Biochemist: The target is a NifU N-terminal domain protein from Nevskiaceae, from a family associated with iron-sulfur cluster assembly.

Target sequence: MSAPNAYGYPGPIWARFSAPTHVGDLDRPQGRLLLVEVGSPSAKSLLRLQLDLVDGGVAAARFKAYGCPTTIAVGEWLAAWLEHNTVARWPDLHAMQIREALEIPDDRAHCALMGEDAVRALHQQVAA

Starting nanobody: QVQLQESGGGLVQAGGSLRLSCKASGIIVSEYMMTWYRQAPGKERELVALILPGGETITVDSVKGRFTISRDNVQNTVYLEMNNLKPEDTAVYYCNALDQLDWEGYWGQGTQVTVSS

Predicted complex (target, then binder):
């Protein structure tokens, strides 16, 4: 477990907020494009994910997020996680897993719940 | 066309103060995450302070209590008030505007701050 950095955020959050590598839109998806959006600008927290789904795996994932550093870090973590986890694994993702990986404190737990909600919504799209 | 124009830099003795300005055109600063970065010679650009669209501010610990970010929505300008300046604050300071919804970002040209001992 890392100590909070100079900005008062856990290291895993700040690293992803300050230098995300999965932010943006998919350029040229090869397979099935999936898109989900949870939250809203009026709630001051929004997470949007785009996935290129190929044969039950994620060839690329991208996100956009509106909110605090924790919201952005969840988006980045989740995009990377999806690229390494097939659809069969998606029901295993829980908010506590996100909280533990990013060291999210109790007062930001809703950011982890947003991440879980996003994957559940993506899974429903695939199952339909 | 989006433009960010930094100003207010200069040469100042240690312990002195400066106020940097970032005047924006082509965007509305209150709709953007506005950030001040700095880059010292031979070092990577680093985040110093930011202000979110909702008004929450974040500053790096090394400047907390000395630097304050603010914005003036009427003048469409973001400020960095720098007090008790130290030689290690010497850098080019850049203004950045990011639209979190479109993920489009813009940079100013920078303003030099030099703090002499």
């Amino acid at each position: 477990m890392s100590a909070p950095n100079a900005y008062g955020y856990p290291g895993p959050i700040w690293a992803r907020f300050s230098a995300p590598t999965h932010v943006g839109d998919l350029d040229r998806p090869q397979g099935r494009l999936l898109l989900v959006e949870v939250g809203s600008p009026s709630a001051k927290s929004l997470l949007r994910l785009q996935l290129d789904l190929v044969d039950g795996g994620v060839a690329a994932a991208r996100f956009k997020a509106y909110g605090c550093p924790t919201t952005i870090a969840v988006g980045e973590w989740l995009a990377a996680w999806l690229e390494h986890n097939t659809v069969a694994r998606w029901p295993d993702l829980h908010a506590m897993q996100i909280r533990e990986a990013l060291e999210i404190p109790d007062d930001r737990a809703h950011c982890a719940l947003m991440g879980e909600d996003a994957v559940r919504a993506l899974h429903q799209q695939v199952a339909a | 066309q989006v433009q960010l124009q930094e100003s207010g830099g200069g040469l100042v003795q240690a312990g002195g103060s400066l106020r940097l300005s970032c005047k924006a055109s082509g965007i509305i600063v209150s709709e953007y995450m506005m950030t001040w970065y700095r880059q010292a010679p031979g070092k990577e650009r680093e985040l110093v302070a930011l202000i979110l669209p909702g008004g929450e501010t974040i500053t790096v610990d090394s400047v907390k209590g000395r630097f304050t970010i603010s914005r003036d929505n009427v003048q469409n300008t973001v400020y960095l008030e720098m007090n008790n300046l130290k030689p290690e604050d010497t850098a080019v300071y850049y203004c950045n505007a990011l639209d979190q919804l479109d993920w489009e970002g813009y940079w100013g040209q920078g303003t030099q701050v030099t703090v002499s001992s």

Where is the site?

Structural biologist: It spans the target's helical W14, F17 and P69, strand residues K44, K64 and Y66, and nearby loops. Nanobody numbering is sequential along the chain. All structures and binding effects here are computed, not measured, and may be mistaken.

Biochemist: The starting design is our first parent. What does I58→F + W103→I do?

Structural biologist: It is predicted to weaken binding greatly, leaving no reliable pose. The parent's I58, in CDR2, rests on target Y9, W14 and P69, and W103, in CDR3, on V23, K64 and I72. Phenylalanine may crowd one patch while isoleucine underfills the other.

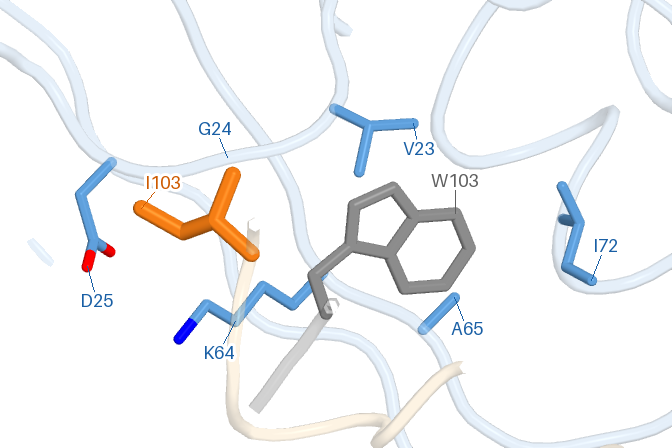
W103→I near target V23, K64 and I72, with the old side chain gray, the new orange and the target blue. The close-ups each come from a single predicted structure, whose polar contacts are dashed; a bond that most other predictions lack is treated as absent in the text.

Biochemist: And L52→F + L101→N + D102→S?

Structural biologist: Affinity is expected to fall sharply, and the pose is uncertain. The substitutions disturb CDR2's L52 on target C68, CDR3's L101 on P41 and Y66, and D102, whose backbone hydrogen-bonds to K64.

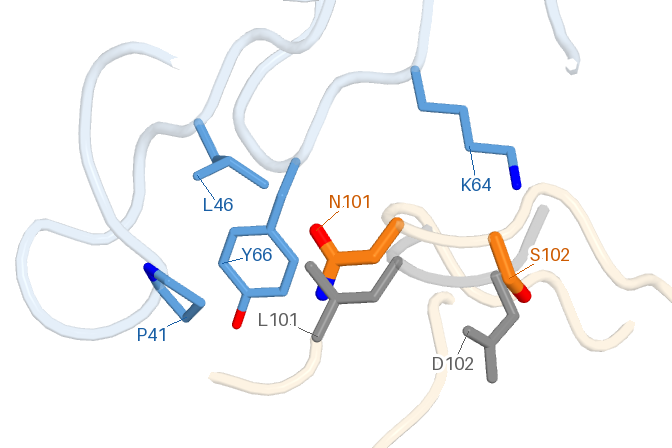
L101→N + D102→S overlaid on the parent's pose, near target P41, K64 and Y66.

Biochemist: L50→D + I58→T + L101→F?

Structural biologist: That is predicted to destabilize the complex severely, with no dependable placement. CDR2's L50 lies against target F17, so aspartate there and threonine at 58 may make a greasy surface too polar.

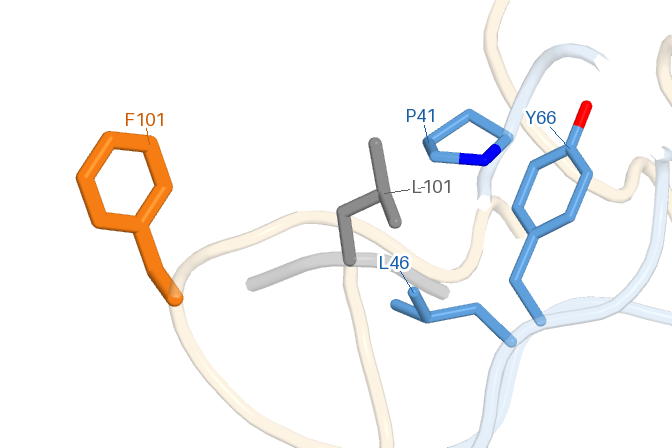
L101→F overlaid on the parent's pose, near target P41 and Y66.

Biochemist: What about L52→D + E56→D + L101→Y?

Structural biologist: Binding is predicted to weaken markedly, again without a trustworthy pose. Aspartate puts charge where leucine meets target C68, and CDR2's E56, which grazes Y9 and R108, loses reach.

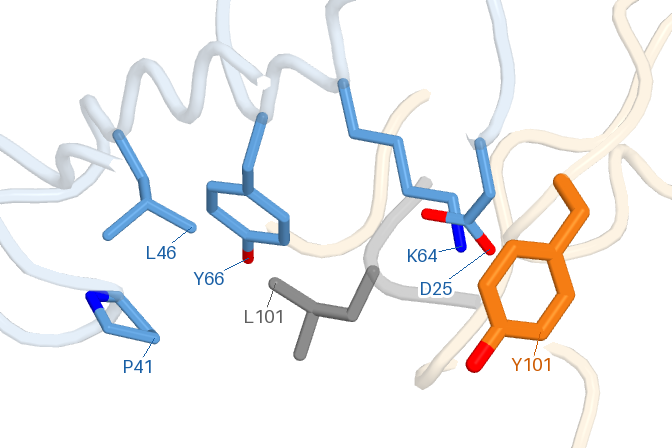
L101→Y overlaid on the parent's pose, near target P41, K64 and Y66.

Biochemist: L52→T + I58→V, both in CDR2?

Structural biologist: The pair is expected to enhance affinity and becomes the parent. T52 still meets target C68, while V58 keeps Y9 but leaves W14 and P69. CDR3 shifts too: W103 trades K64 for P20, and L101 leaves P41 and takes over D102's backbone bond to K64. Smaller side chains may let the nanobody settle differently.

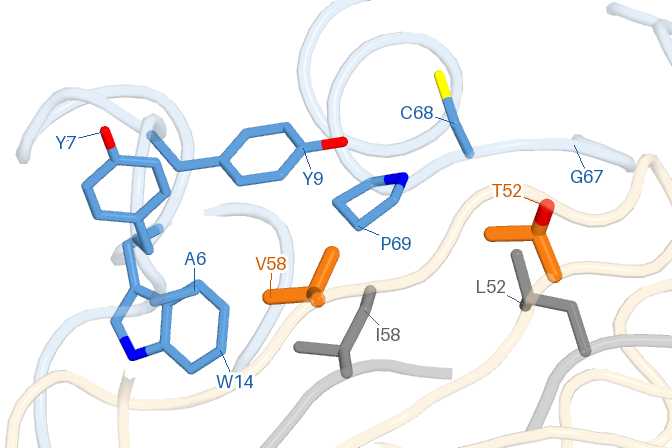
I58→V + L52→T near target Y9, W14, C68 and P69.

Biochemist: Next, S30→K + E31→K + T52→V?

Structural biologist: These are predicted to weaken binding. Both CDR1 positions lose their light touch on target Y66, perhaps because nearby K44 repels lysines. V52 slips off C68 and only brushes G67 and P69.

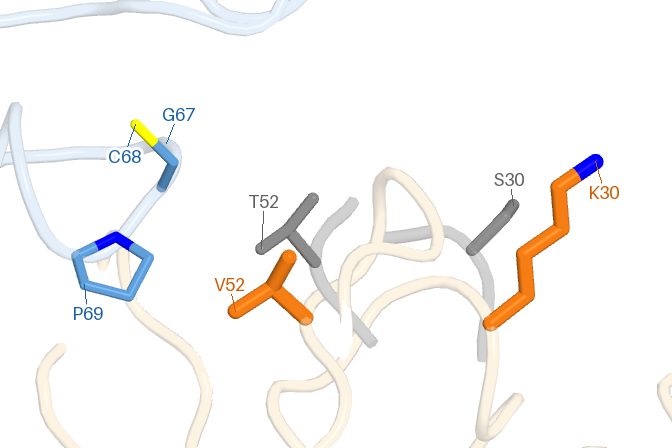
T52→V + S30→K, with target G67, C68 and P69.

Biochemist: V58→I + D102→E?

Structural biologist: This is predicted to stabilize the complex, so both carry forward. I58 adds target Y7 and P69 to Y9. Either acid at 102 forms a salt bridge with K64, though the longer glutamate may reach more comfortably.

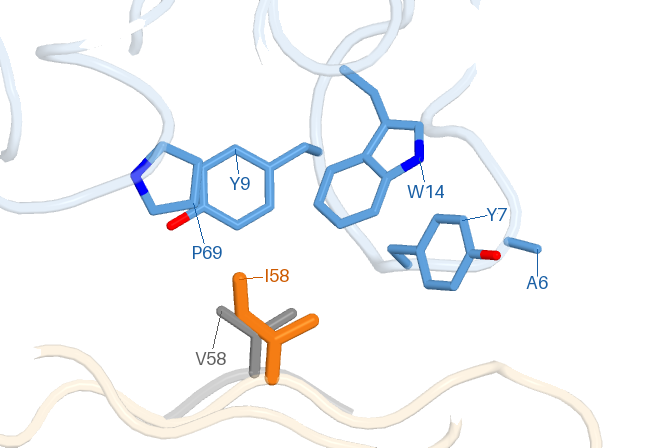
V58→I near target Y7, Y9 and P69.

Biochemist: How does G54→D + W103→A fare?

Structural biologist: It is expected to reduce affinity substantially. D54, in CDR2, leans on target K44, but alanine gives up the tryptophan's hold on P20, V23 and I72, plausibly the larger cost. Framework D61 also loses target A6.

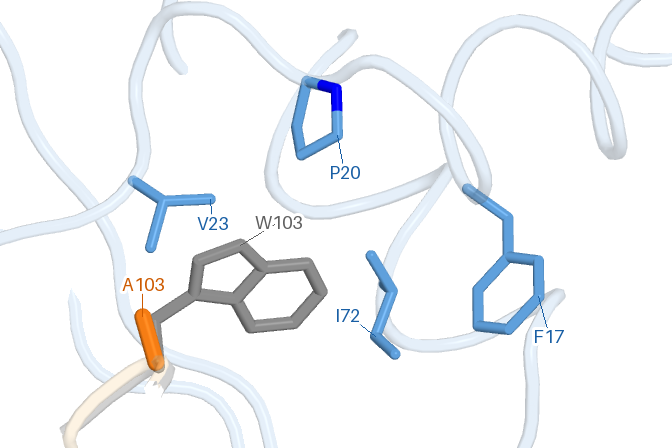
W103→A near target P20, V23 and I72.

Biochemist: S30→D + L50→I + P53→S?

Structural biologist: The complex is predicted to be less stable. Yet I50 keeps target F17, CDR2's S53 keeps Y66, and D30 gains a backbone hydrogen bond to K44. The contacts don't explain the loss.

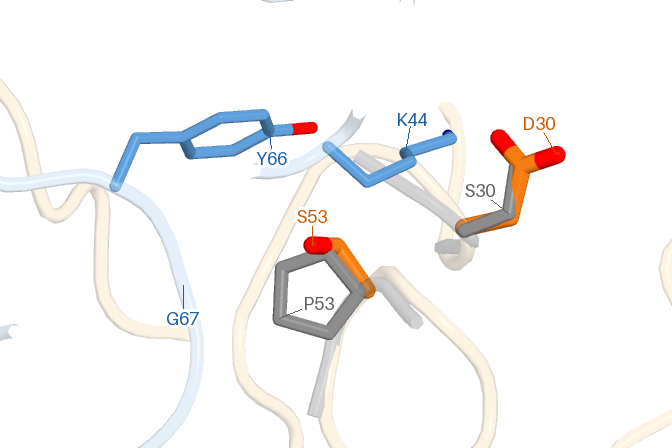
P53→S + S30→D near target K44 and Y66.

Biochemist: And E56→M + E102→Q?

Structural biologist: Predicted binding is far weaker, with no convincing pose. In this parent, E56 hydrogen-bonds to target Y9 and pairs with R108, while E102 pairs with K64. Neutral replacements can form neither salt bridge, a likely cause.

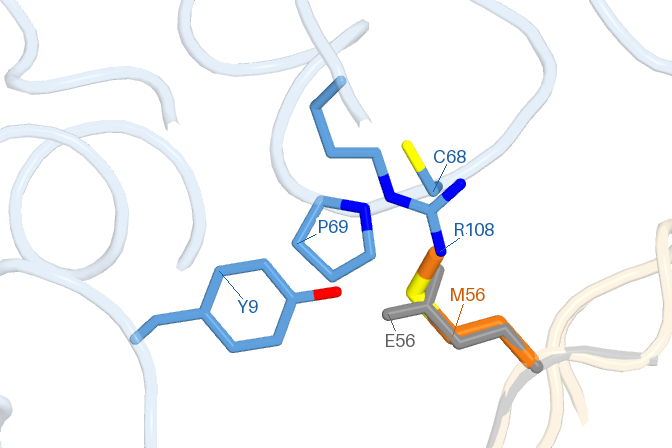
E56→M overlaid on the parent's pose, near target Y9 and R108.

Biochemist: M33→V + G54→K + W103→M?

Structural biologist: Together they are expected to reduce affinity steeply, and the pose is unresolved. CDR1's M33 covers target F17 and P69, which valine may not reach. Lysine brings like charge toward K44, and methionine lacks tryptophan's broad ring.

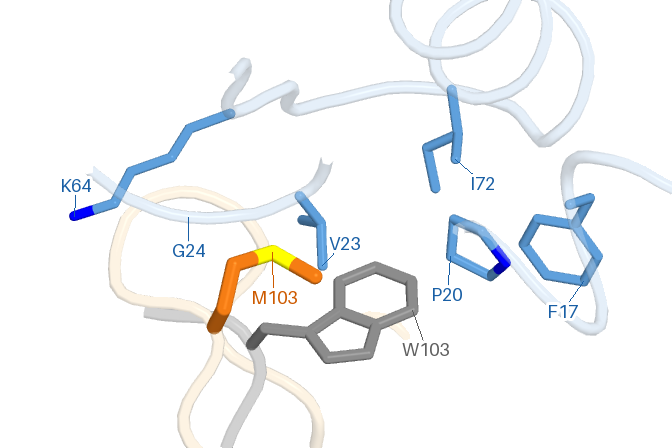
W103→M near target P20, V23 and I72.

Biochemist: What of P53→E + L101→R?

Structural biologist: The complex is predicted to be strongly destabilized, its arrangement unclear. Glutamate replaces a compact ring against target Y66, and arginine adds positive charge where residue 101's backbone bonds to K64. Either could be responsible.

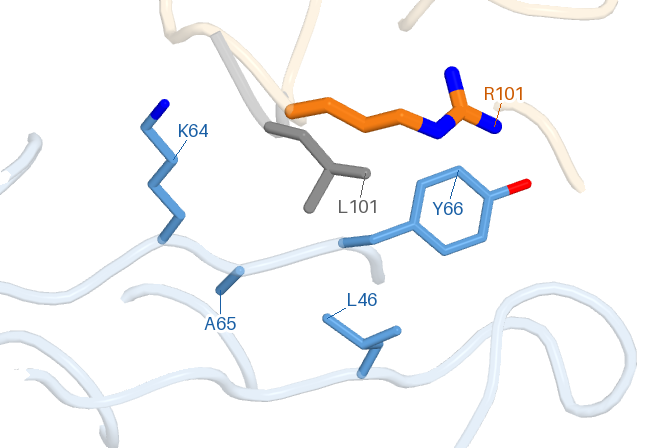
L101→R near target K64 and Y66.

Biochemist: E31→D + I58→V + E104→R?

Structural biologist: This set is predicted to strengthen binding considerably, making it the parent. Position 31 swaps a backbone hydrogen bond to target Y66 for a salt bridge with K44. V58 trades P69 for W14, while framework L47 gains a backbone bond to Y7 and V60 settles on A6. Neither residue at CDR3's 104 makes lasting contact. The bridge may help, but no substitution is tested alone.

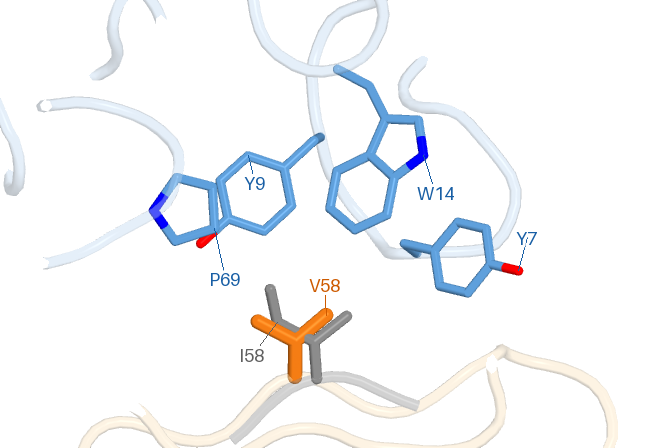
I58→V near target Y7, Y9, W14 and P69.

Biochemist: S30→T + P53→G + T59→L?

Structural biologist: A large drop in affinity is expected. Glycine barely reaches target Y66, where proline sits firmly, and may loosen CDR2. Positions 30 and 59 make only glancing contacts before and after.

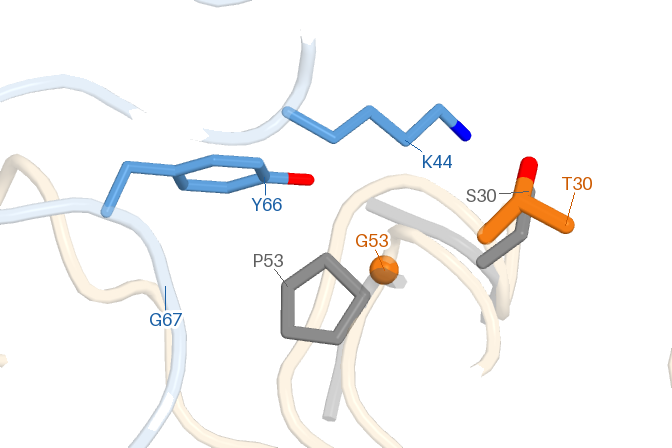
P53→G + S30→T near target K44 and Y66.

Biochemist: Then M33→R + E56→P + L101→V?

Structural biologist: They are predicted to weaken binding greatly. R33 adds a hydrogen bond to target F17's backbone, but P56 abandons Y9 and R108 for C68. V101 touches K64 and Y66 without the backbone bond, and W103 loses I72. The new contacts apparently cannot compensate.

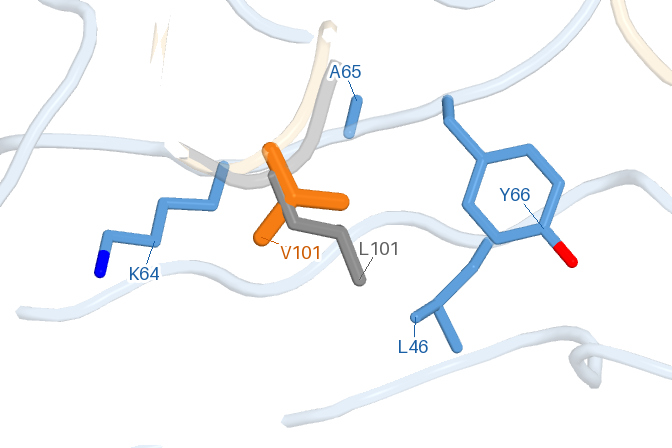
L101→V near target K64 and Y66.

Biochemist: S30→H + L50→W + P53→F?

Structural biologist: These are predicted to destabilize the complex heavily, and no credible pose emerges. Large rings may not fit where L50 and P53 already meet target F17 and Y66.

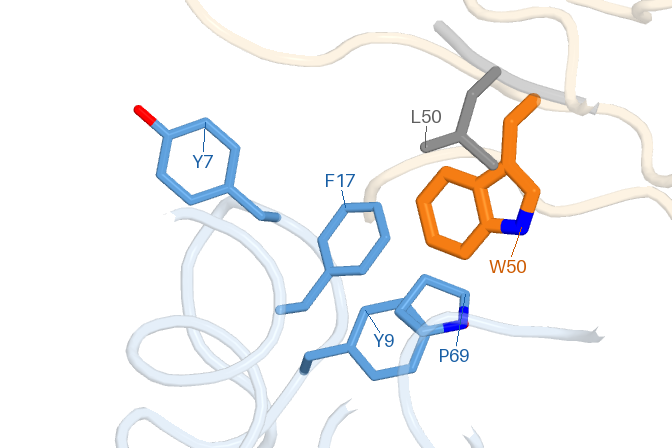
L50→W overlaid on the parent's pose, near target Y9, F17 and P69.

Biochemist: And D31→G + G54→V?

Structural biologist: Affinity is expected to be much lower. V54 nestles against target K44, but G31 forfeits the salt bridge to it, and L47 loses its bond to Y7. That fits a useful role for D31, though valine may also intrude.

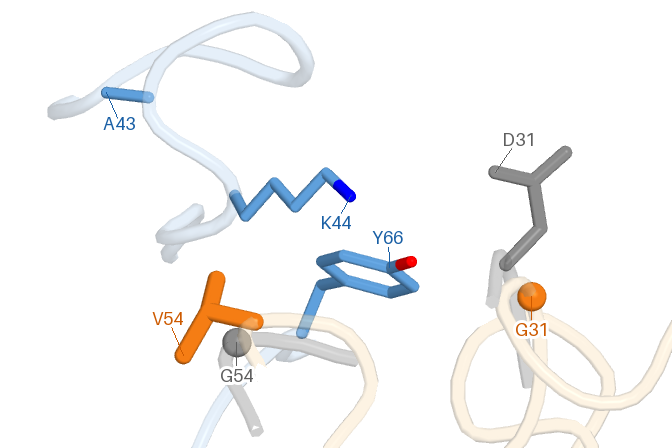
D31→G + G54→V near target K44 and Y66.

Biochemist: Which design comes out best?

Structural biologist: The parent from round 13, which differs from the start by E31→D + L52→T + I58→V + D102→E + E104→R. It is predicted to bind far more strongly, with a confidently modelled interface.

Final sequence: QVQLQESGGGLVQAGGSLRLSCKASGIIVSDYMMTWYRQAPGKERELVALITPGGETVTVDSVKGRFTISRDNVQNTVYLEMNNLKPEDTAVYYCNALDQLEWRGYWGQGTQVTVSS

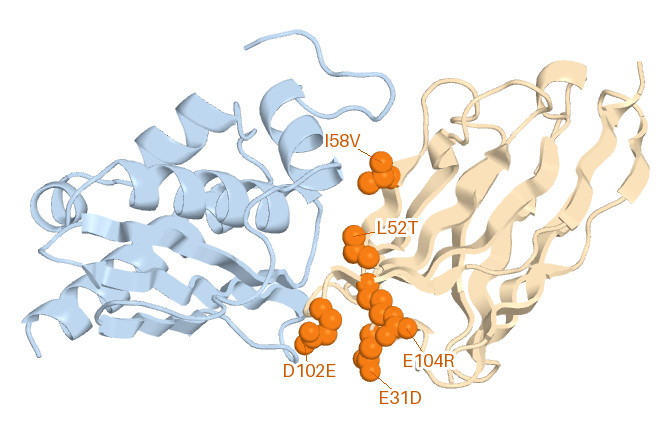
The final complex, with the target pale blue, the binder pale orange and side chains differing from the start as orange spheres.

Biochemist: So what does this target want from a binder?

Structural biologist: The predictions favor a hydrophobic center flanked by acids. Binder M33 and L50 cover target F17, L47 and valine or isoleucine at 58 meet the aromatic patch of Y7, Y9 and W14, and W103 spans P20, V23 and I72. Compact T52 and P53 suit C68 and Y66, while Q100, L101 and D61 add hydrogen bonds involving the backbone. D31, E56 and E102 pair with target K44, R108 and K64.

The predictions disfavor removing those acids, shrinking W103, adding bulky rings to CDR2 or placing positive charge near the target's lysines. Every variant replacing P53, G54 or L101 also fares worse. Since substitutions always come in groups, each single preference remains an inference.